A helical minibinder against ribose-5-phosphate isomerase B

The surface that the binder covered on bacterial ribose-5-phosphate isomerase B was formed by two helical segments and the loop residues leading into them. Leucines, a tyrosine and a proline gave it a nonpolar character, with arginines and acidic side chains alongside.

The target sequence was: MRIAIGSDHAGFALKEELKAFLREQGHEVVDVGNHSPEPADYPIFCVRVARAVASGEVERGIVLGGSGQGEQIAANKVRGIRAALCNDLYTARMSRAHNDANVLAIGARIVATPLACEIVRLWLETPFEGGRHARRIEQIAAIERGEL

The starting minibinder, 84 residues long, was: SLLADLAGMTFEEQLAYFEEMADLLAEYASDDDDEMLIYKLLNAALIWMGKYMKKYGKKSPEARAAERMALRFRAVAEEFNRRR

Backbone model:
Amino acid sequence: MRIAIGSDHAGFALKEELKAFLREQGHEVVDVGNHSPEPADYPIFCVRVARAVASGEVERGIVLGGSGQGEQIAANKVRGIRAALCNDLYTARMSRAHNDANVLAIGARIVATPLACEIVRLWLETPFEGGRHARRIEQIAAIERGEL
Amino acid sequence: SLLADLAGMTFEEQLAYFEEMADLLAEYASDDDDEMLIYKLLNAALIWMGKYMKKYGKKSPEARAAERMALRFRAVAEEFNRRR
């Protein structure tokens, strides 16, 4: 799968761990930055990831920060993006199964590497269930258009 | 909470608890509450794996035992989802 990944300085170390993990699992990973642990403005990397997903350049996006909150908020400003903050496995599963999330946000100060790897694995392998959930996704799109 | 309860246990008590819960859920899990509990337990096992890696090292018996419990709960989750 093609995956875009980005982080600020707080998420940099975990981003490097996840890149190695994802490549070992056979994914193609596009790192949009930051490329060092130096301080960075998280909205810049979030919008790069989100636009890569929205345009279809990549299939999924992952954004990392301290708590993941700002990253989720920023990514959700891009039309067509459903960014889910998942600092645990149940929310990771539900964000895919019920909400068809296409961007994952993780808090590197909350989630250590073993759990982060499992969150990402579960999130990438969990299919959207469709059915009654599809109508709600359509309503979210209508909100984005100002129609709801 | 589960994490608070686990923090109050010794390593041996945690392992016994995880083993018992994995056995029960493998045999009896059937509904959405059980699904949530499976993922909470997998999550907890991975949190404790991280803590034991930091405290005792990556190859410590404690970290490896937590990893085995995480793998056990992953298998329970996969089987549960296959049945649904």
């Amino acid at each position: 799968m093609r995956i875009a990944i980005g982080s600020d300085h707080a998420g940099f170390a975990l981003k490097e761990e996840l890149k190695a993990f994802l490549r070992e699992q056979g994914h193609e990973v596009v790192d949009v930055g930051n490329h060092s642990p130096e301080p960075a403005d998280y909205p810049i990397f979030c919008v790069r990831v989100a636009r890569a997903v929205a345009s279809g350049e990549v299939e999924r996006g992952i954004v990392l920060g301290g708590s993941g909150q700002g990253e989720q908020i920023a990514a959700n400003k891009v039309r067509g993006i459903r960014a889910a903050l998942c600092n645990d496995l149940y929310t990771a599963r539900m964000s895919r199964a019920h909400n068809d999330a296409n961007v994952l946000a993780i808090g590197a100060r909350i989630v250590a590497t073993p759990l982060a790897c499992e969150i990402v694995r579960l999130w990438l392998e969990t299919p959207f269930e469709g059915g009654r959930h599809a109508r709600r996704i359509e309503q979210i799109a209508a909100i984005e258009r100002g129609e709801l | 909470s589960l994490l608070a309860d686990l923090a109050g246990m010794t390593f041996e008590e945690q392992l016994a608890y995880f083993e018992e819960m994995a056995d029960l859920l493998a045999e009896y899990a059937s509904d959405d509450d059980d699904e949530m509990l499976i993922y909470k337990l997998l999550n907890a096992a991975l949190i404790w794996m991280g803590k034991y890696m930091k405290k005792y090292g990556k190859k410590s018996p404690e970290a490896r035992a937590a990893e085995r419990m995480a793998l056990r709960f992953r298998a329970v989750a996969e089987e549960f989802n296959r049945r649904r």

All structures and outcomes here were computed, so each change in binding is a prediction rather than a measurement. The binder met the target with its third and fourth helices. Each variant was made from, and compared with, the best design up to that point, called the working design.

The first substitution, Y39N, replaced a tyrosine in binder helix 3 that lay against target residues L89, Y90, R93 and L122. The prediction was of a much worse binder. The variant could not be placed on the target with confidence, so its contacts were unknown. A short amide probably could not fill the space that the aromatic ring had occupied.

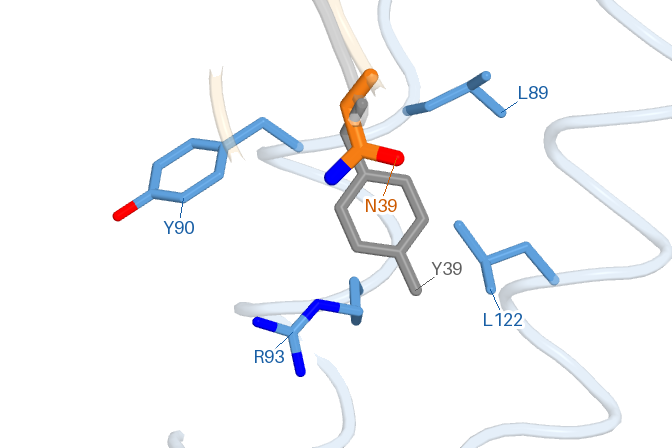
Y39N is shown near target L89, Y90, R93 and L122, with the old side chain in gray, the new one in orange and the target's residues in blue. Only one of the repeated predictions is pictured each time, with dashes for its possible hydrogen bonds; some don't hold up in repeat predictions, and the text doesn't count them.

One helical turn along, N43S shortened an asparagine that fitted against target D88, L89 and L115 and hydrogen-bonded to the backbone of L89. Predicted binding was severely impaired. Serine kept the hydrogen bond but lost the surrounding contacts, which suggested that the close fit of asparagine mattered in addition to the bond.

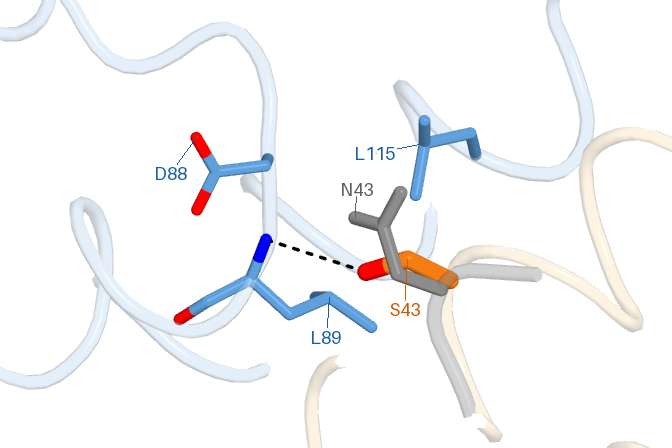
N43S is shown with target D88, L89 and L115.

In binder helix 4, R74K changed an arginine that formed a salt bridge with target E118 and rested against target R121, despite their like charges. Modeling suggested that the binder lost affinity. Lysine kept the salt bridge and lay against E118, but it stayed near the charge of R121 without resting on that side chain. Binder E78 also ceased to be close to target E125. Positive charge alone seemed insufficient, perhaps because the flat guanidinium group of arginine can lie against another arginine as an amine cannot.

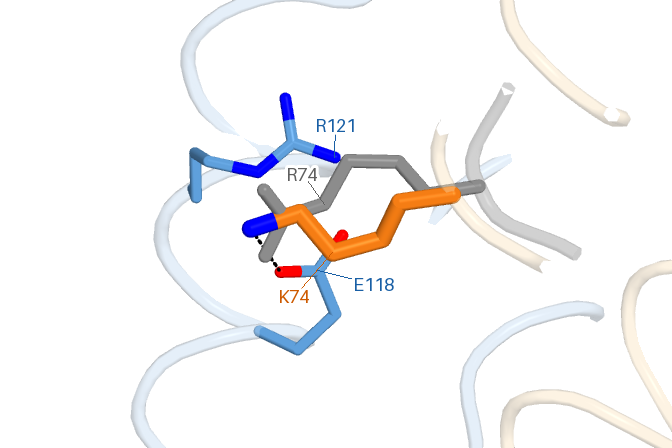
R74K is shown with target E118 and R121.

E27K reversed the charge of a residue in binder helix 2 that had no lasting contact with the target. In the predictions, the variant looked neither better nor worse than the working design. The lysine found no partner on the target either, and the substitution was not kept.

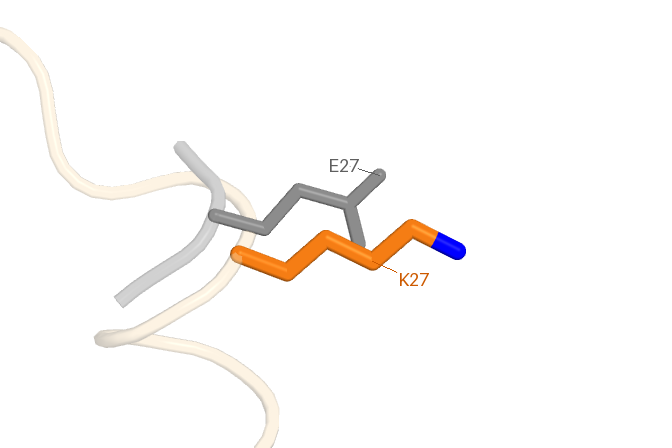
E27K is shown, with no target residue near enough to be drawn.

N43R put arginine in place of the asparagine that nestled among target D88, L89 and L115 and bonded to the L89 backbone. This was read as a large loss for predicted binding. No reliable arrangement of the complex emerged. Taken with the serine variant, the result suggested a site matched to the size of asparagine, which a long, charged side chain might overfill.

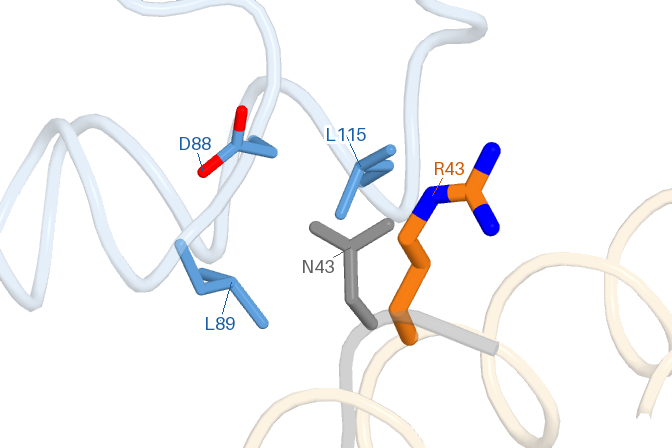
N43R is shown with target D88, L89 and L115.

T10S removed a methyl group from a binder loop residue that did not engage the target. The computed verdict was a probably neutral change. Serine likewise stayed out of the interface, and the starting sequence remained the working design.

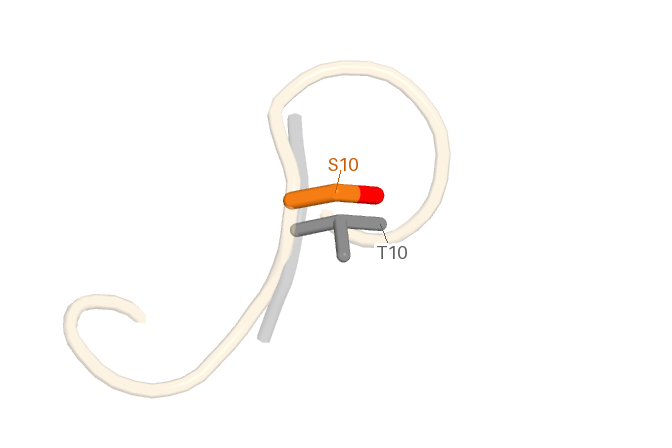
T10S is shown, with no target residue within drawing distance.

I47N exchanged a helix 3 isoleucine, seated against target L115, for a polar residue of similar size. Modeled binding to the target was greatly weakened. The asparagine only grazed target A112 and L115, and binder R74 no longer rested on target R121. An amide was presumably a poor partner for leucine, which offers no side-chain hydrogen bonds to make up for displaced water.

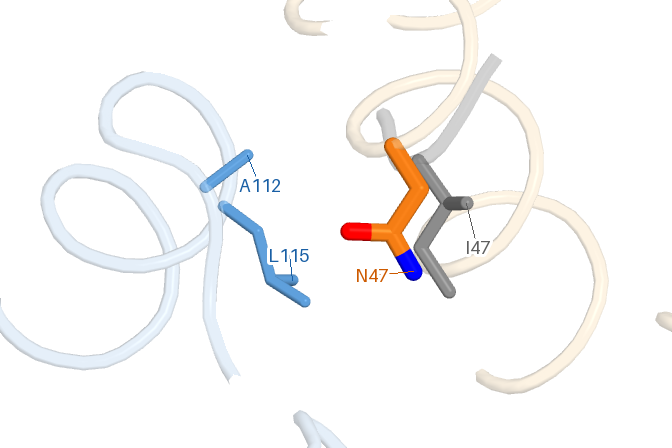
I47N is shown with target A112 and L115.

M49W enlarged a helix 3 methionine that just brushed target P114. According to the modeling, affinity fell. The tryptophan did settle against P114, as aromatic rings often do with proline, so the contacts did not explain the result. Its bulk may have carried a cost within the binder.

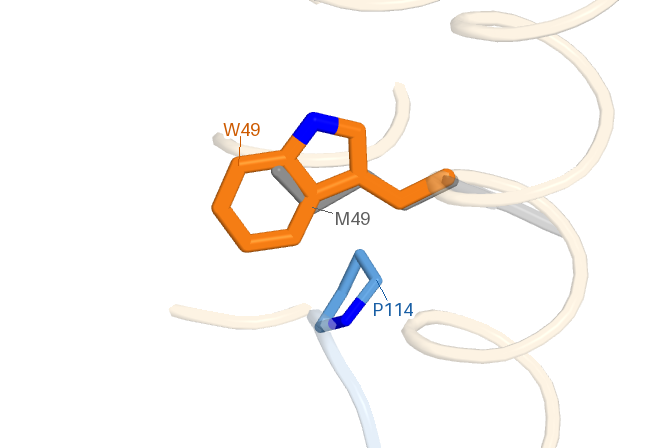
M49W is shown with target P114.

N81H altered a helix 4 asparagine that hydrogen-bonded to target R93. The variant looked, by computation, like a better binder than the working design. Histidine preserved the hydrogen bond and also lay against R93. The likely advantage was that its ring supplied a flat contact surface while still serving as a polar partner. N81H was carried forward.

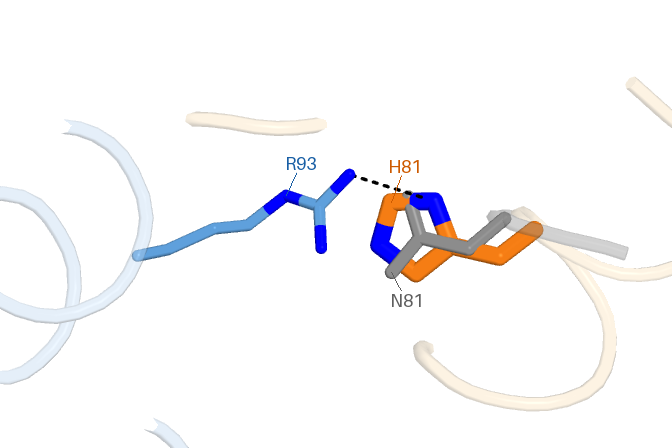
N81H is shown with target R93.

G50D added a side chain to helix 3 where glycine made only glancing contact with target P114. The forecast was of a better binder. Aspartate fitted against target A112 and P114 without forming a salt bridge, so the benefit may have come from filling a gap, or from steadying the helix by replacing a flexible glycine. Binder M49 lost its contact with P114. G50D joined N81H in the working design.

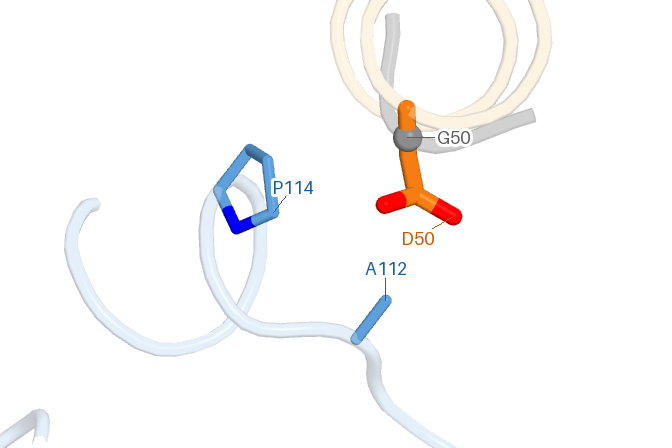
G50D is shown with target A112 and P114.

R74N placed a short, neutral side chain where the binder's arginine paired with target E118 and leaned on R121. Binding was predicted to be badly impaired. Asparagine hydrogen-bonded to R121, but the salt bridge disappeared, as did the contact of binder L46 with target P114. Relief of the repulsion between the arginines apparently could not repay the loss of reach and charge pairing.

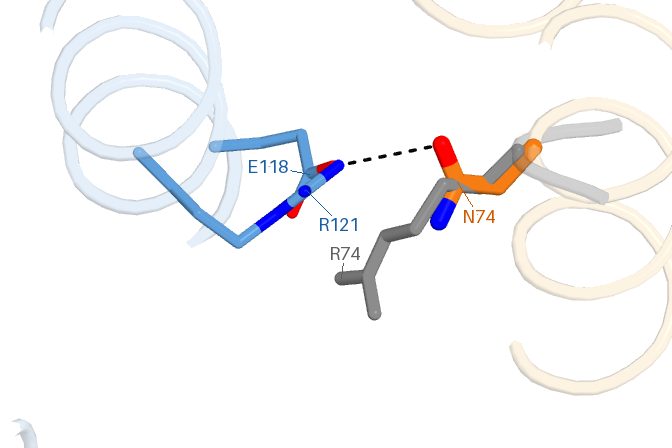
R74N is shown with target E118 and R121.

L42Q introduced an amide at a helix 3 position where leucine touched target L89. Modeling indicated that the binder gained affinity. Glutamine maintained the contact with L89 and added a hydrogen bond to target E118. Its methylene groups could plausibly do the leucine's nonpolar work while its tip reached the carboxylate, whereas I47N had given up packing and found no polar partner. L42Q was retained alongside G50D and N81H.

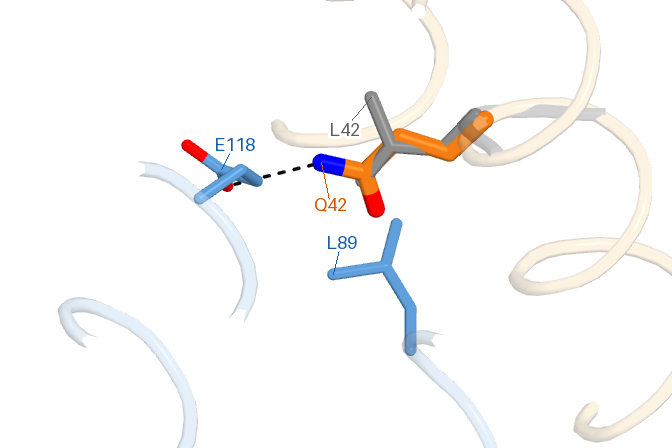
L42Q is shown with target L89 and E118.

Y39E substituted an acid for the tyrosine that spanned target L89, Y90, R93 and L122. In the model, this looked like a far worse binder than the working design. Glutamate formed a salt bridge with R93, touched Y90 and hydrogen-bonded to its backbone, but no longer reached either leucine. Binder E35 lost its own salt bridge to R93, and binder N43 lost contact with target L115. One ion pair had thus been traded for another, and, as with Y39N, the missing ring was the probable cause of the decline.

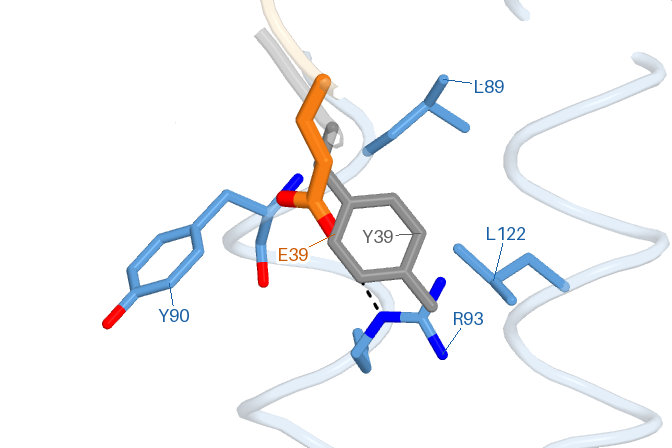
Y39E is shown with target L89, Y90, R93 and L122.

M36F brought an aromatic ring to helix 3 where methionine lay against target Y90. For predicted binding, it amounted to a non-event. Phenylalanine touched the same tyrosine and gained no other partner, suggesting that either nonpolar side chain could serve. The working design kept methionine.

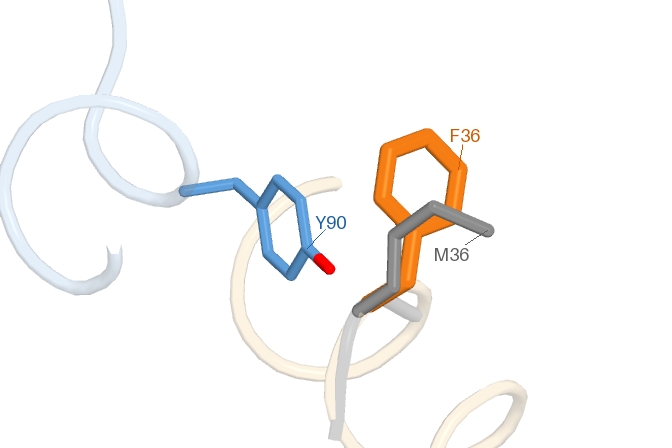
M36F is shown with target Y90.

M53D replaced a helix 3 methionine that skimmed target P114. The calculation marked it as a probably neutral change. Aspartate made no persistent contact with the target, and binder L46 drew away from P114. Position 53 appeared peripheral, and the same L46 contact was probably not the main thing lost in R74N. The substitution was not adopted.

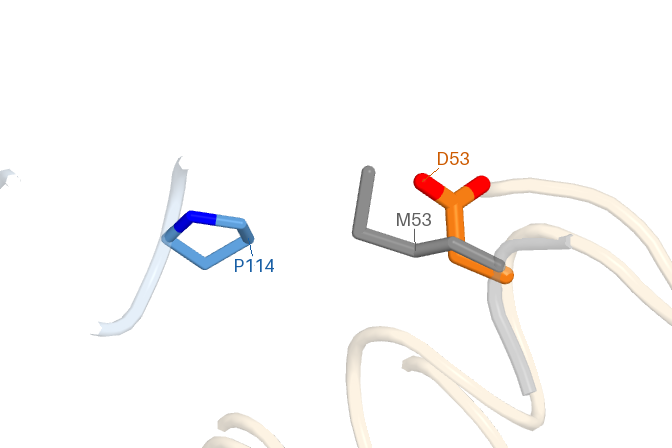
M53D is shown with target P114.

R74Q put glutamine in place of the arginine that bridged to target E118 and lay alongside R121. Computed binding was impaired. Glutamine made only faint contact with either residue and could not form the salt bridge. With the lysine and asparagine variants, this pointed to a need for the length, charge and flat end group of arginine together, and R74 stayed.

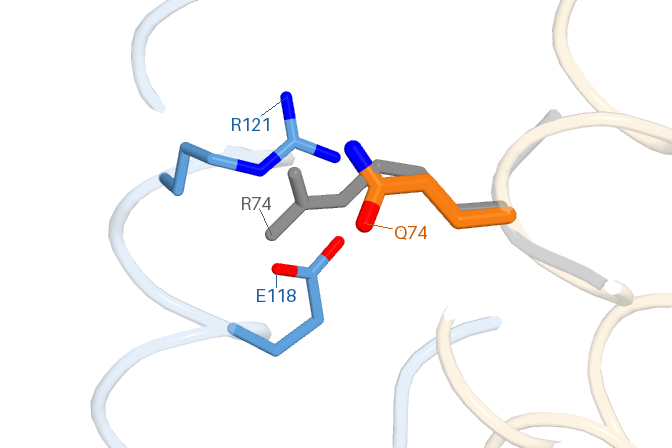
R74Q is shown with target E118 and R121.

The best design overall carried L42Q, G50D and N81H. It was predicted to bind far better than the starting design, and its interface was modeled with confidence.

Its sequence was: SLLADLAGMTFEEQLAYFEEMADLLAEYASDDDDEMLIYKLQNAALIWMDKYMKKYGKKSPEARAAERMALRFRAVAEEFHRRR

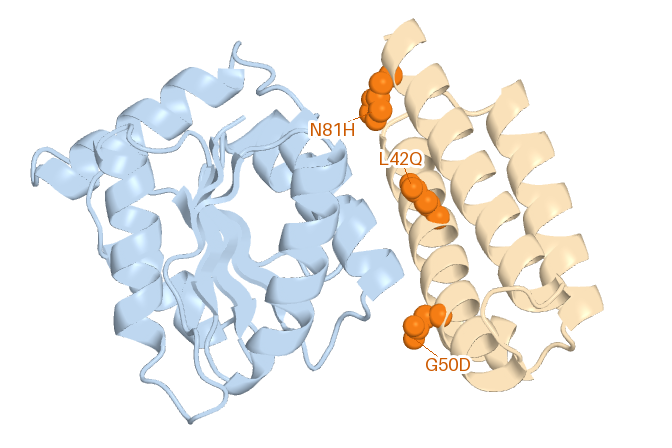
The whole final complex is shown with the target in pale blue, the binder in pale orange and the side chains that differ from the start as orange spheres.

Against this target, the predictions favored a helix fitted closely over L89, Y90 and L115. On the binder, that meant the ring of Y39, the snug amide of N43 with its hydrogen bond to the target backbone, and the nonpolar side chain of I47. From the neighboring helix, R74 engaged target E118 and R121 and was preferred to every replacement tried. Binder E35 paired with target R93, and binder L46 covered target P114, L115 and E118, although neither was tested by substitution. Binder position 36 accepted methionine or phenylalanine, and the changes at 10, 27 and 53 made little difference.

Around that core, the predictions favored side chains that kept an existing contact and added to it: glutamine at 42 reaching target E118, aspartate at 50 against target A112 and P114, and histidine at 81 both bonding to and resting on target R93. They disfavored small or acidic replacements for the ring at 39, a shorter or much longer residue at 43, an amide at 47, tryptophan at 49 and the loss of arginine at 74. New hydrogen bonds and salt bridges did not compensate, in these models, for giving up the close packing at the center of the interface.